Design review of a minibinder against a bacterial cupin domain-containing protein

The starting design is a helical minibinder of 71 residues that rests its second, third and fourth helices against a bacterial cupin domain-containing protein. All structures, and all gains or losses in binding, are computed rather than measured.

Target sequence: MKKVTFEEATVYEAPGHHDVVLRRFSGKDVTGAEKFWVGMSHFEPHGGAGWGYADNACEKVYYILEGQMTVKDATLKDVSKEEIDANLAKDPKYYEGHYWKLNVGDCFFMGPNEERYFENETDYAVKTLVIITYPGV

Starting design: MEAFFRTLSGEELDDEFVYFYDEAMYYTRRGLSGSAEFDYYYENARIAIRVLLEKFPDFDIDIQRLISLRH

Computed backbone of the complex, before any changes:
Amino acid sequence: MKKVTFEEATVYEAPGHHDVVLRRFSGKDVTGAEKFWVGMSHFEPHGGAGWGYADNACEKVYYILEGQMTVKDATLKDVSKEEIDANLAKDPKYYEGHYWKLNVGDCFFMGPNEERYFENETDYAVKTLVIITYPGV
Amino acid sequence: MEAFFRTLSGEELDDEFVYFYDEAMYYTRRGLSGSAEFDYYYENARIAIRVLLEKFPDFDIDIQRLISLRH
């Protein structure tokens, strides 16, 4: 059993992530965990993660601790924000299953090979708990 | 690039993965993660690690790069 404080967490970087601080609280490098790792992403206003996915056998959970995260899937890769907003104004369910606002207490699950785009569209911070499996779990 | 990667040893594939990952991070740190250059390096990093794990499932991967790539 091991306690990890905020100060002891490993700060790291990830491709496509901007205006964000990434911390790992549990994992092989921090706790010796072998099954999954746990971190927290602190997105500044208008920070984001870009497009990301994991090849095979990787499951991810994002749990919202603070703020509101905007999420879209790959079907919206070539759809502008203006078009998204216009269609949502006509029908709030227009992109159901492909576009989300994740609020505090919401849990977002991604299976293997699913692709997502994350952006903090707000003027406030977003904090997400991150849980991702290691290969071979 | 995938056909080329499939000709490589585990050590050579790991070198390719590290190269493409570190280049993708170079563009990320400069605020260029929306660029065609970033997309090229990011996609090839993902292809290299996929081929490596497919062909050599017990290979000792740099776990920190792998988990950051899968973020």

Binder helices 2 and 3 gather around the target loop from Glu13 to Gly16, while helix 4 lies against target Arg24, Trp37, Tyr134 and Pro135. The binder's terminal His71 hydrogen-bonds to target Tyr12 and His17, and through its backbone to Lys60, Tyr62 and Arg116. Each mutant is made from and compared with the incumbent, the best design so far. Substitutions always name binder residues.

Phe38Tyr+Arg70Met changes a helix 3 ring lying on target Pro15 and Gly16, and a helix 4 arginine against target Cys58. Predicted affinity improves over the start, and this mutant becomes the incumbent. Tyr38 keeps the ring contacts and adds a hydrogen bond to the Gly16 backbone. Met70 meets target Ala54 and preserves a backbone bond to Lys60. Either the added hydroxyl or the uncharged methionine could be responsible.

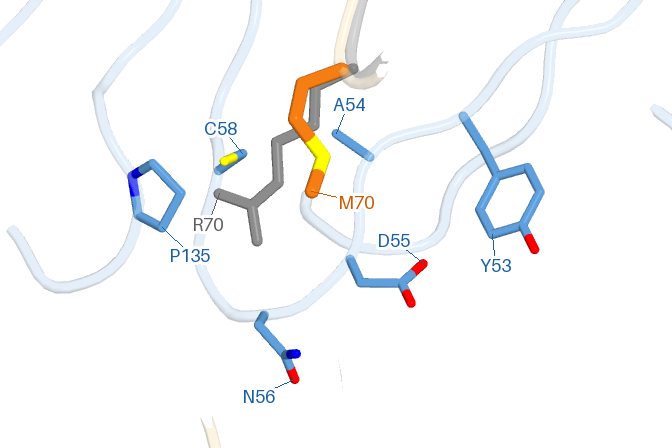
Arg70Met, with the old side chain gray, the new one orange, and target residues including Ala54, Asp55 and Cys58 blue. The close-ups each come from a single predicted structure, whose polar contacts are dashed; the text counts only contacts that most of the models share.

Thr28Tyr+Tyr42Arg replaces a helix 2 threonine bonded to the target's Gly16 backbone and a helix 3 tyrosine touching target Pro15 and Tyr53. The variant is predicted to bind worse and is dropped. Tyr28 bonds to the backbone of target His17 instead, and Arg42 to that of Trp51. These bonds may not repay the loss of the old ring contacts and the threonine's close fit.

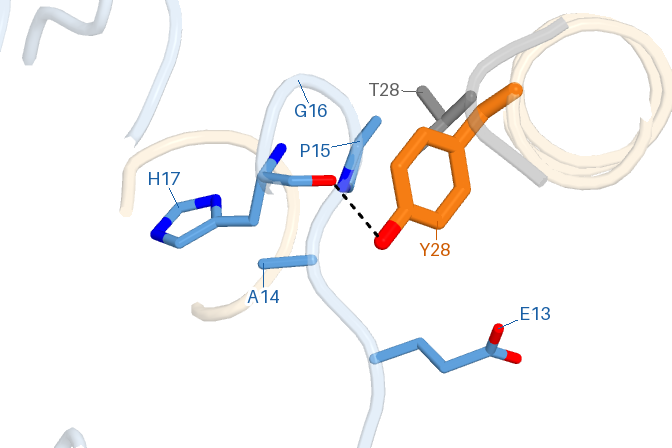
Thr28Tyr beside the target loop from Glu13 to His17.

Tyr21Pro+Arg50His alters a helix 2 contact with target Pro15 and a helix 3 salt bridge to target Asp55. The computed effect on binding is detrimental. Pro21 makes no lasting contact, and His50 offers Asp55 a hydrogen bond in place of the charge pair. Proline, which lacks a backbone amide hydrogen, may also unsettle the helix.

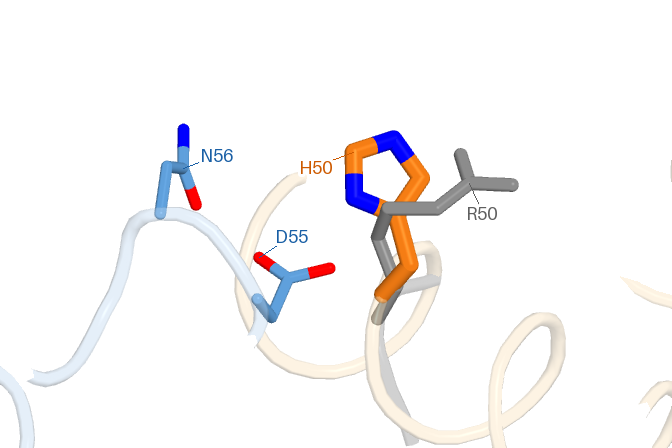
Arg50His with target Asp55 and Asn56.

Gln64Glu+Leu69Phe falls in helix 4, where the glutamine hydrogen-bonds to target Arg24 and the leucine only grazes target Pro15 and Tyr53. Modelled affinity rises, and both substitutions carry forward. Glu64 forms a salt bridge with Arg24, despite the nearby negative charge of target Asp29, and Phe69 rests against Tyr53. Charge pairing and aromatic packing are both plausible contributors.

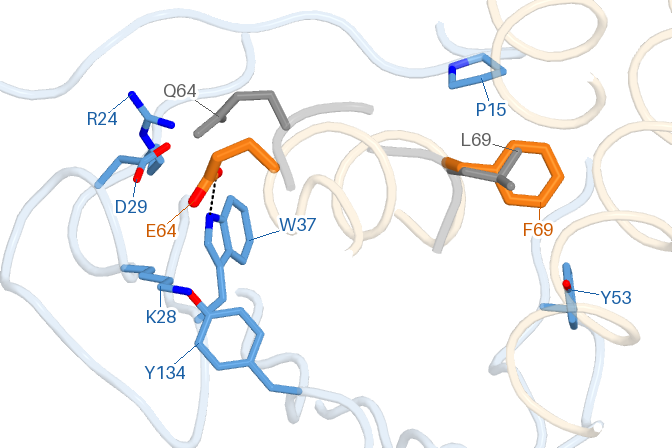
Gln64Glu+Leu69Phe among target residues including Pro15, Arg24, Asp29 and Tyr53.

Tyr38Phe+Glu64Gln restores two starting residues, at positions now bonded to the target's Gly16 backbone and Arg24. This mutant is set aside, with weaker binding expected. Phe38 still covers target Pro15 and Gly16 but cannot make the hydrogen bond, and Gln64 reduces the salt bridge to a hydrogen bond. Since the shapes change little, at least one of these polar interactions probably matters.

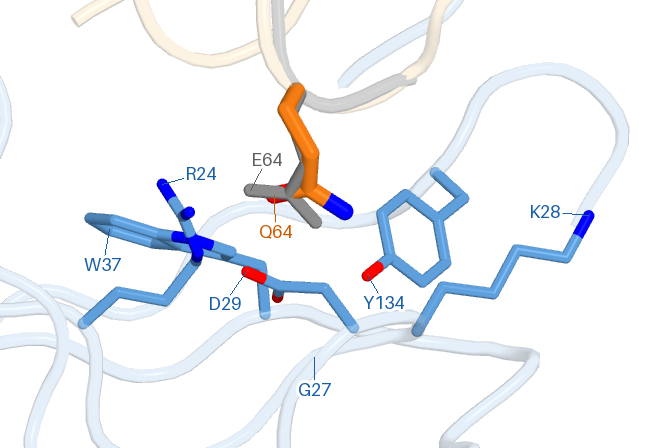
Glu64Gln near target Arg24, Asp29 and Trp37.

Ala24Leu+Glu64Pro changes a helix 2 alanine that just brushes target Pro15, along with the glutamate paired with target Arg24. The predicted effect is strongly detrimental. No reliable bound arrangement emerges, so there are no new contacts to interpret. Proline removes the charge and may distort helix 4, while leucine may be too bulky for its site.

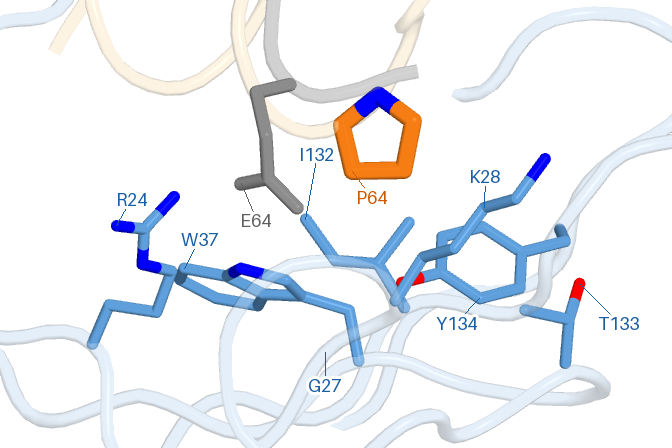
Glu64Pro, laid onto the earlier design's pose, near target Arg24, Trp37 and Tyr134.

Tyr21Asn+Met25Gln puts amides in helix 2, where the tyrosine touches target Pro15 and the methionine spans Glu13 to Pro15. Computed affinity falls far below the incumbent's. Asn21 hardly reaches Pro15, and Gln25 keeps Ala14 and Pro15 but loses Glu13. This largely nonpolar stretch of the target seems to prefer a broad hydrophobic cover.

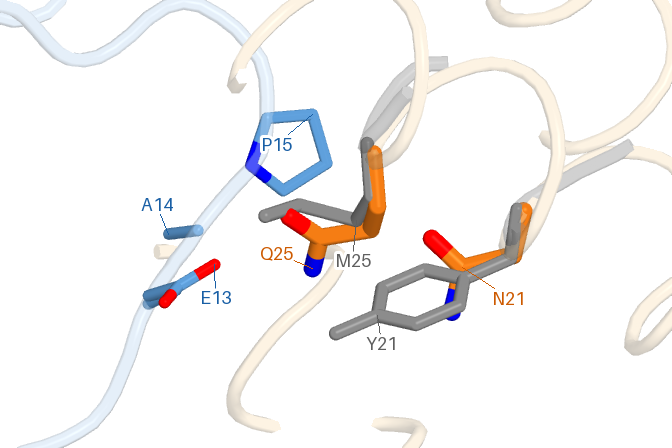
Tyr21Asn+Met25Gln with target Glu13, Ala14 and Pro15.

Val51Ile+Leu66Phe enlarges a helix 3 valine with no stable target contact and a helix 4 leucine resting on target Pro135. The variant is a keeper, predicted to bind better. Phe66 reaches target Cys58 as well as Pro135, and binder Met70 picks up target Ala54 and Ile132. A better-filled interface is the likely reason, although Ile51, still away from the target, could help within the binder.

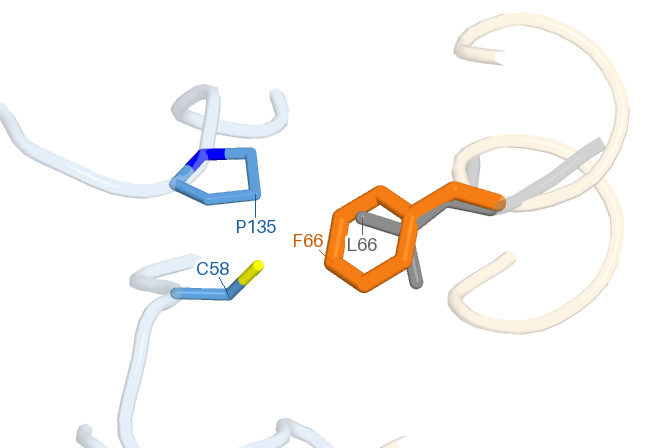
Leu66Phe with target Cys58 and Pro135.

Thr28Tyr+Arg46Trp replaces the threonine on target Pro15 and Gly16 and a helix 3 arginine lying along target Tyr53. The modelled effect on binding is a large loss. Tyr28 trades the Gly16 bond for bonds to the target backbone at Ala14 and His17, and Trp46 touches Tyr53 and Asp55. Binder Met70 meanwhile loses target Ala54 and Ile132, suggesting that the added bulk disturbs packing elsewhere.

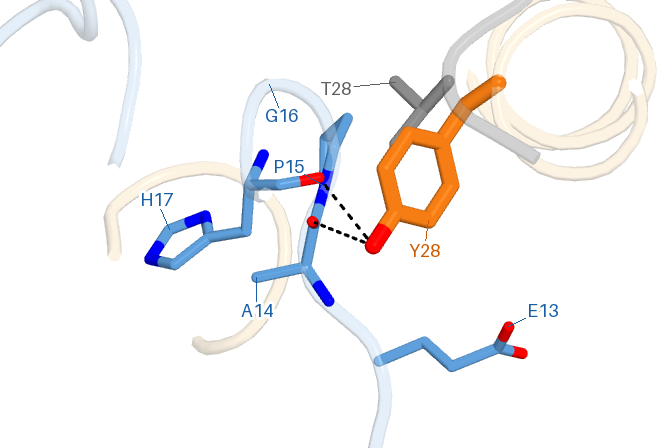
Thr28Tyr with target Ala14, Pro15, Gly16 and His17.

Tyr38Ser+Ser68Val changes two residues that hydrogen-bond to the target backbone, at Gly16 and Glu13 respectively. Predicted affinity drops sharply. Ser38 loses steady contact, while Val68 touches target Tyr12 and Ala14 but has no hydroxyl for the bond. The loop is probably held less well by both helix 3 and helix 4.

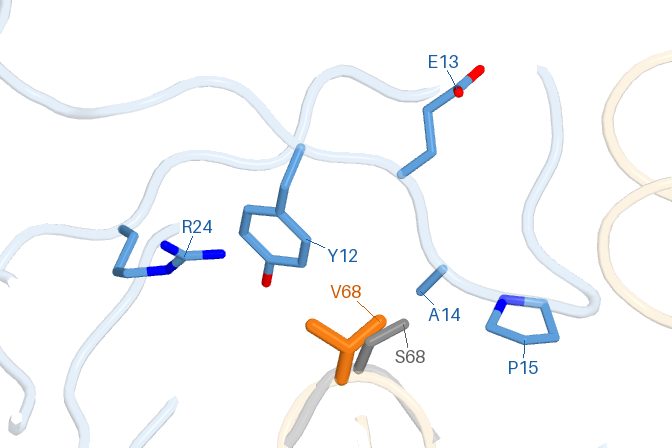
Ser68Val near target Tyr12, Glu13 and Ala14.

Arg29Leu+Ile63Gln replaces helix 2's salt-bridge partner for target Glu13 and a helix 4 isoleucine against target Tyr134. The variant is dropped, with far worse binding computed. Neither new residue keeps hold of the target, and the binder sits differently. One or both of the original contacts may help set its orientation.

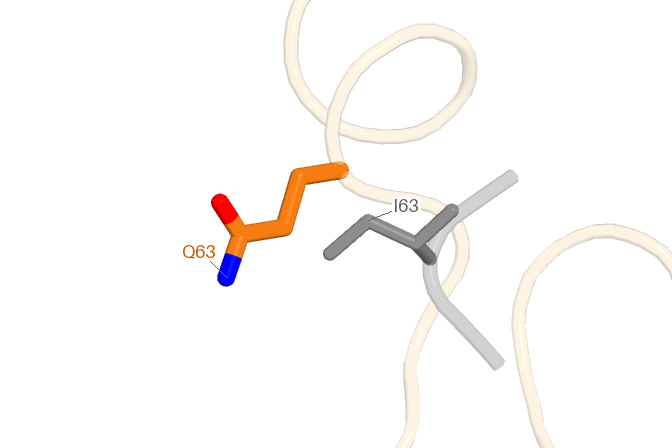
Ile63Gln, with the old binder laid onto the new pose and no target residue close enough to draw.

Glu64Met+Met70Gly changes the partner of target Arg24 and the methionine lying among target Ala54, Asp55, Cys58 and Ile132. The expected effect on binding is severely detrimental. Met64 touches Arg24 and Asp29 without a salt bridge, and Gly70 keeps only the backbone bond to target Lys60. Lost charge pairing, vacated space and glycine's flexibility could all contribute.

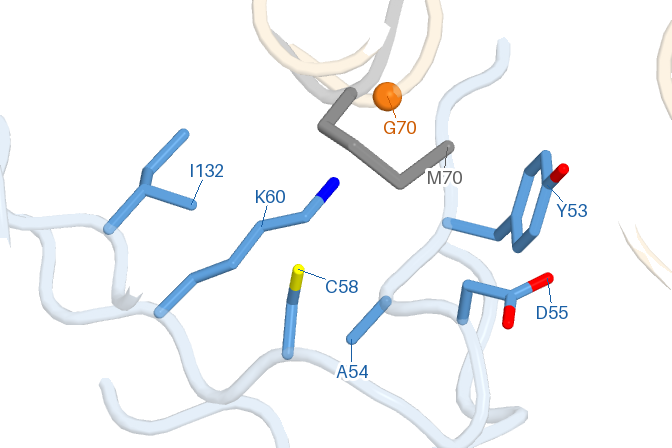
Met70Gly amid target Ala54, Asp55, Cys58, Lys60 and Ile132.

Arg29Tyr+Tyr42His exchanges the arginine paired with target Glu13 and the tyrosine on target Pro15. Modelled affinity diminishes against the incumbent. Tyr29 leans on Glu13 but cannot complement its charge, and His42 only skims target Pro15 and Trp51. A ring alone apparently does not replace what this pair provides.

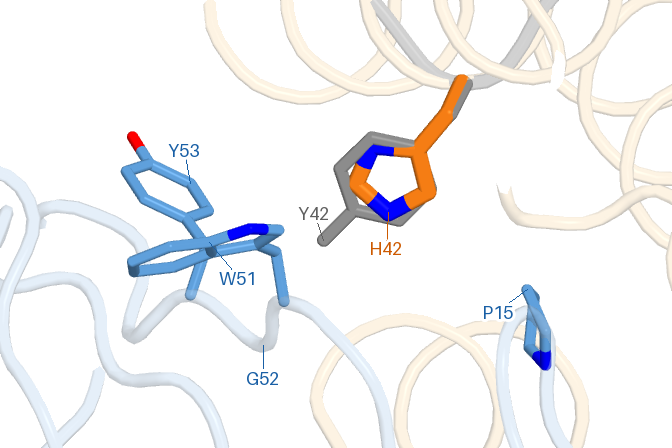
Tyr42His with target Pro15, Trp51, Gly52 and Tyr53.

Gly10Ala+Arg65Met alters positions in helices 2 and 4 that have no consistent contact with the target. The variant is predicted to bind better and becomes the incumbent. Neither new residue engages the target, although binder Phe69 now reaches target Pro15. The contacts do little to explain the gain; alanine may stabilize its helix better than glycine.

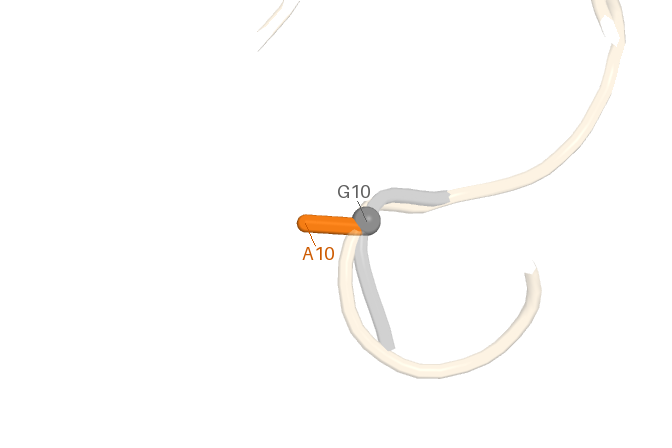
Gly10Ala, with no target residue near enough to be drawn.

Leu53Tyr+Met70Phe replaces a helix 3 leucine on target Pro135 and the methionine touching target Tyr53, Ala54, Asp55 and Ile132. The computed effect is strongly unfavorable. The new tyrosine adds target Ala57, while Phe70 gains Cys58 but gives up Ala54 and Ile132. Binder Arg46 also loses a salt bridge to target Glu115. Rigid rings may fit here less well than the more adaptable side chains they replace.

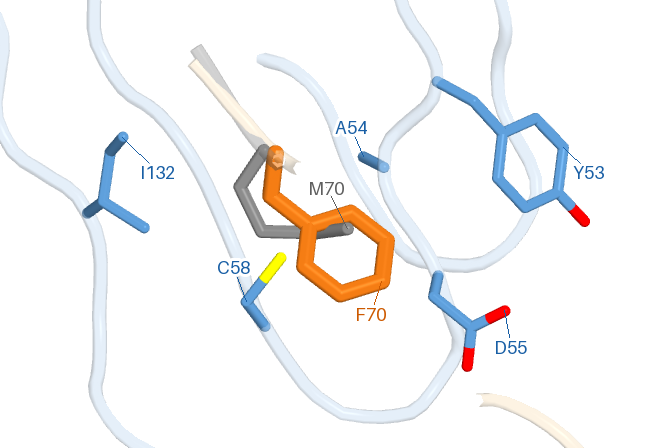
Met70Phe with target Tyr53, Ala54, Asp55, Cys58 and Ile132.

Leu53Gln+Phe66Leu changes two residues on target Pro135, the phenylalanine also touching Asp55 and Cys58. Predicted affinity declines, and the incumbent stands. Gln53 leaves Pro135 to hydrogen-bond with Asp55, and Leu66 retains only Pro135. Thinner hydrophobic cover is the likely cost, consistent with the earlier gain when Phe66 enters.

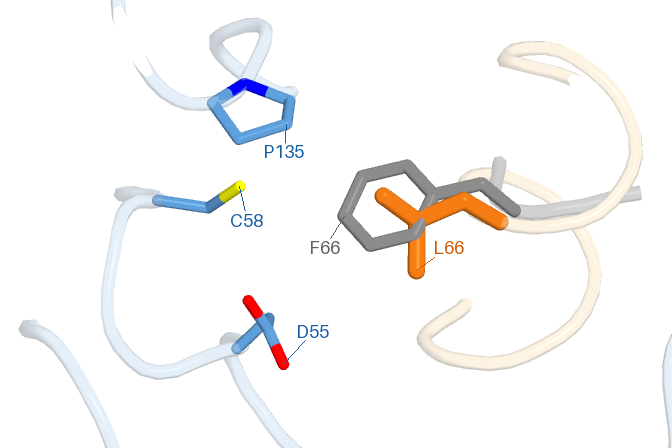
Phe66Leu with target Asp55, Cys58 and Pro135.

The best design overall carries Gly10Ala+Phe38Tyr+Val51Ile+Gln64Glu+Arg65Met+Leu66Phe+Leu69Phe+Arg70Met. It is predicted to bind far better than the start, and its interface is modelled with confidence.

Final design: MEAFFRTLSAEELDDEFVYFYDEAMYYTRRGLSGSAEYDYYYENARIAIRILLEKFPDFDIDIEMFISFMH

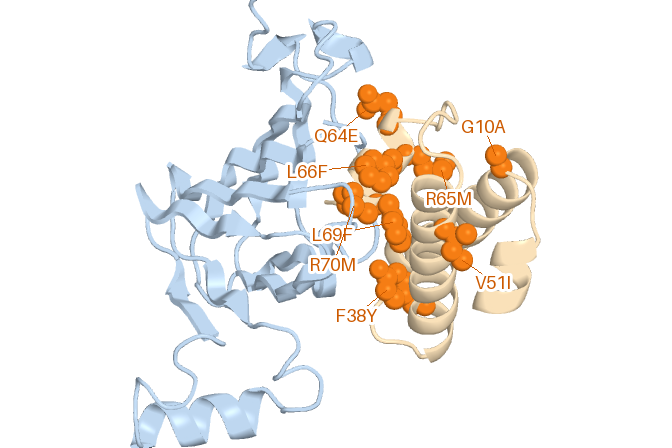
The final complex, with the target pale blue, the binder pale orange and side chains that differ from the start as orange spheres.

Because the substitutions come in pairs, preferences at single positions remain inferences. Around target Pro15, the predictions favor hydrophobic cover from binder Tyr21, Met25, Tyr42 and Phe69. They also favor hydroxyls that reach the same loop's backbone, with binder Thr28 and Tyr38 bonding to Gly16 and Ser68 to Glu13. The preferred charges are complementary: binder Arg29, Arg46 and Glu64 pair with target Glu13, Glu115 and Arg24 respectively.

Toward target Ile132, Tyr134 and Pro135, the predictions favor nonpolar binder residues: Leu53, Ile63, Ile67, an aromatic Phe66 and a flexible Met70. Binder His71 is extensively bonded and looks worth preserving, though no mutant tests it. The predictions disfavor mutants that put proline or glycine in the contacting helices, swap hydrophobic contacts for polar ones, remove the charge at binder position 29 or 64, or place large rings at binder positions 28, 46, 53 or 70.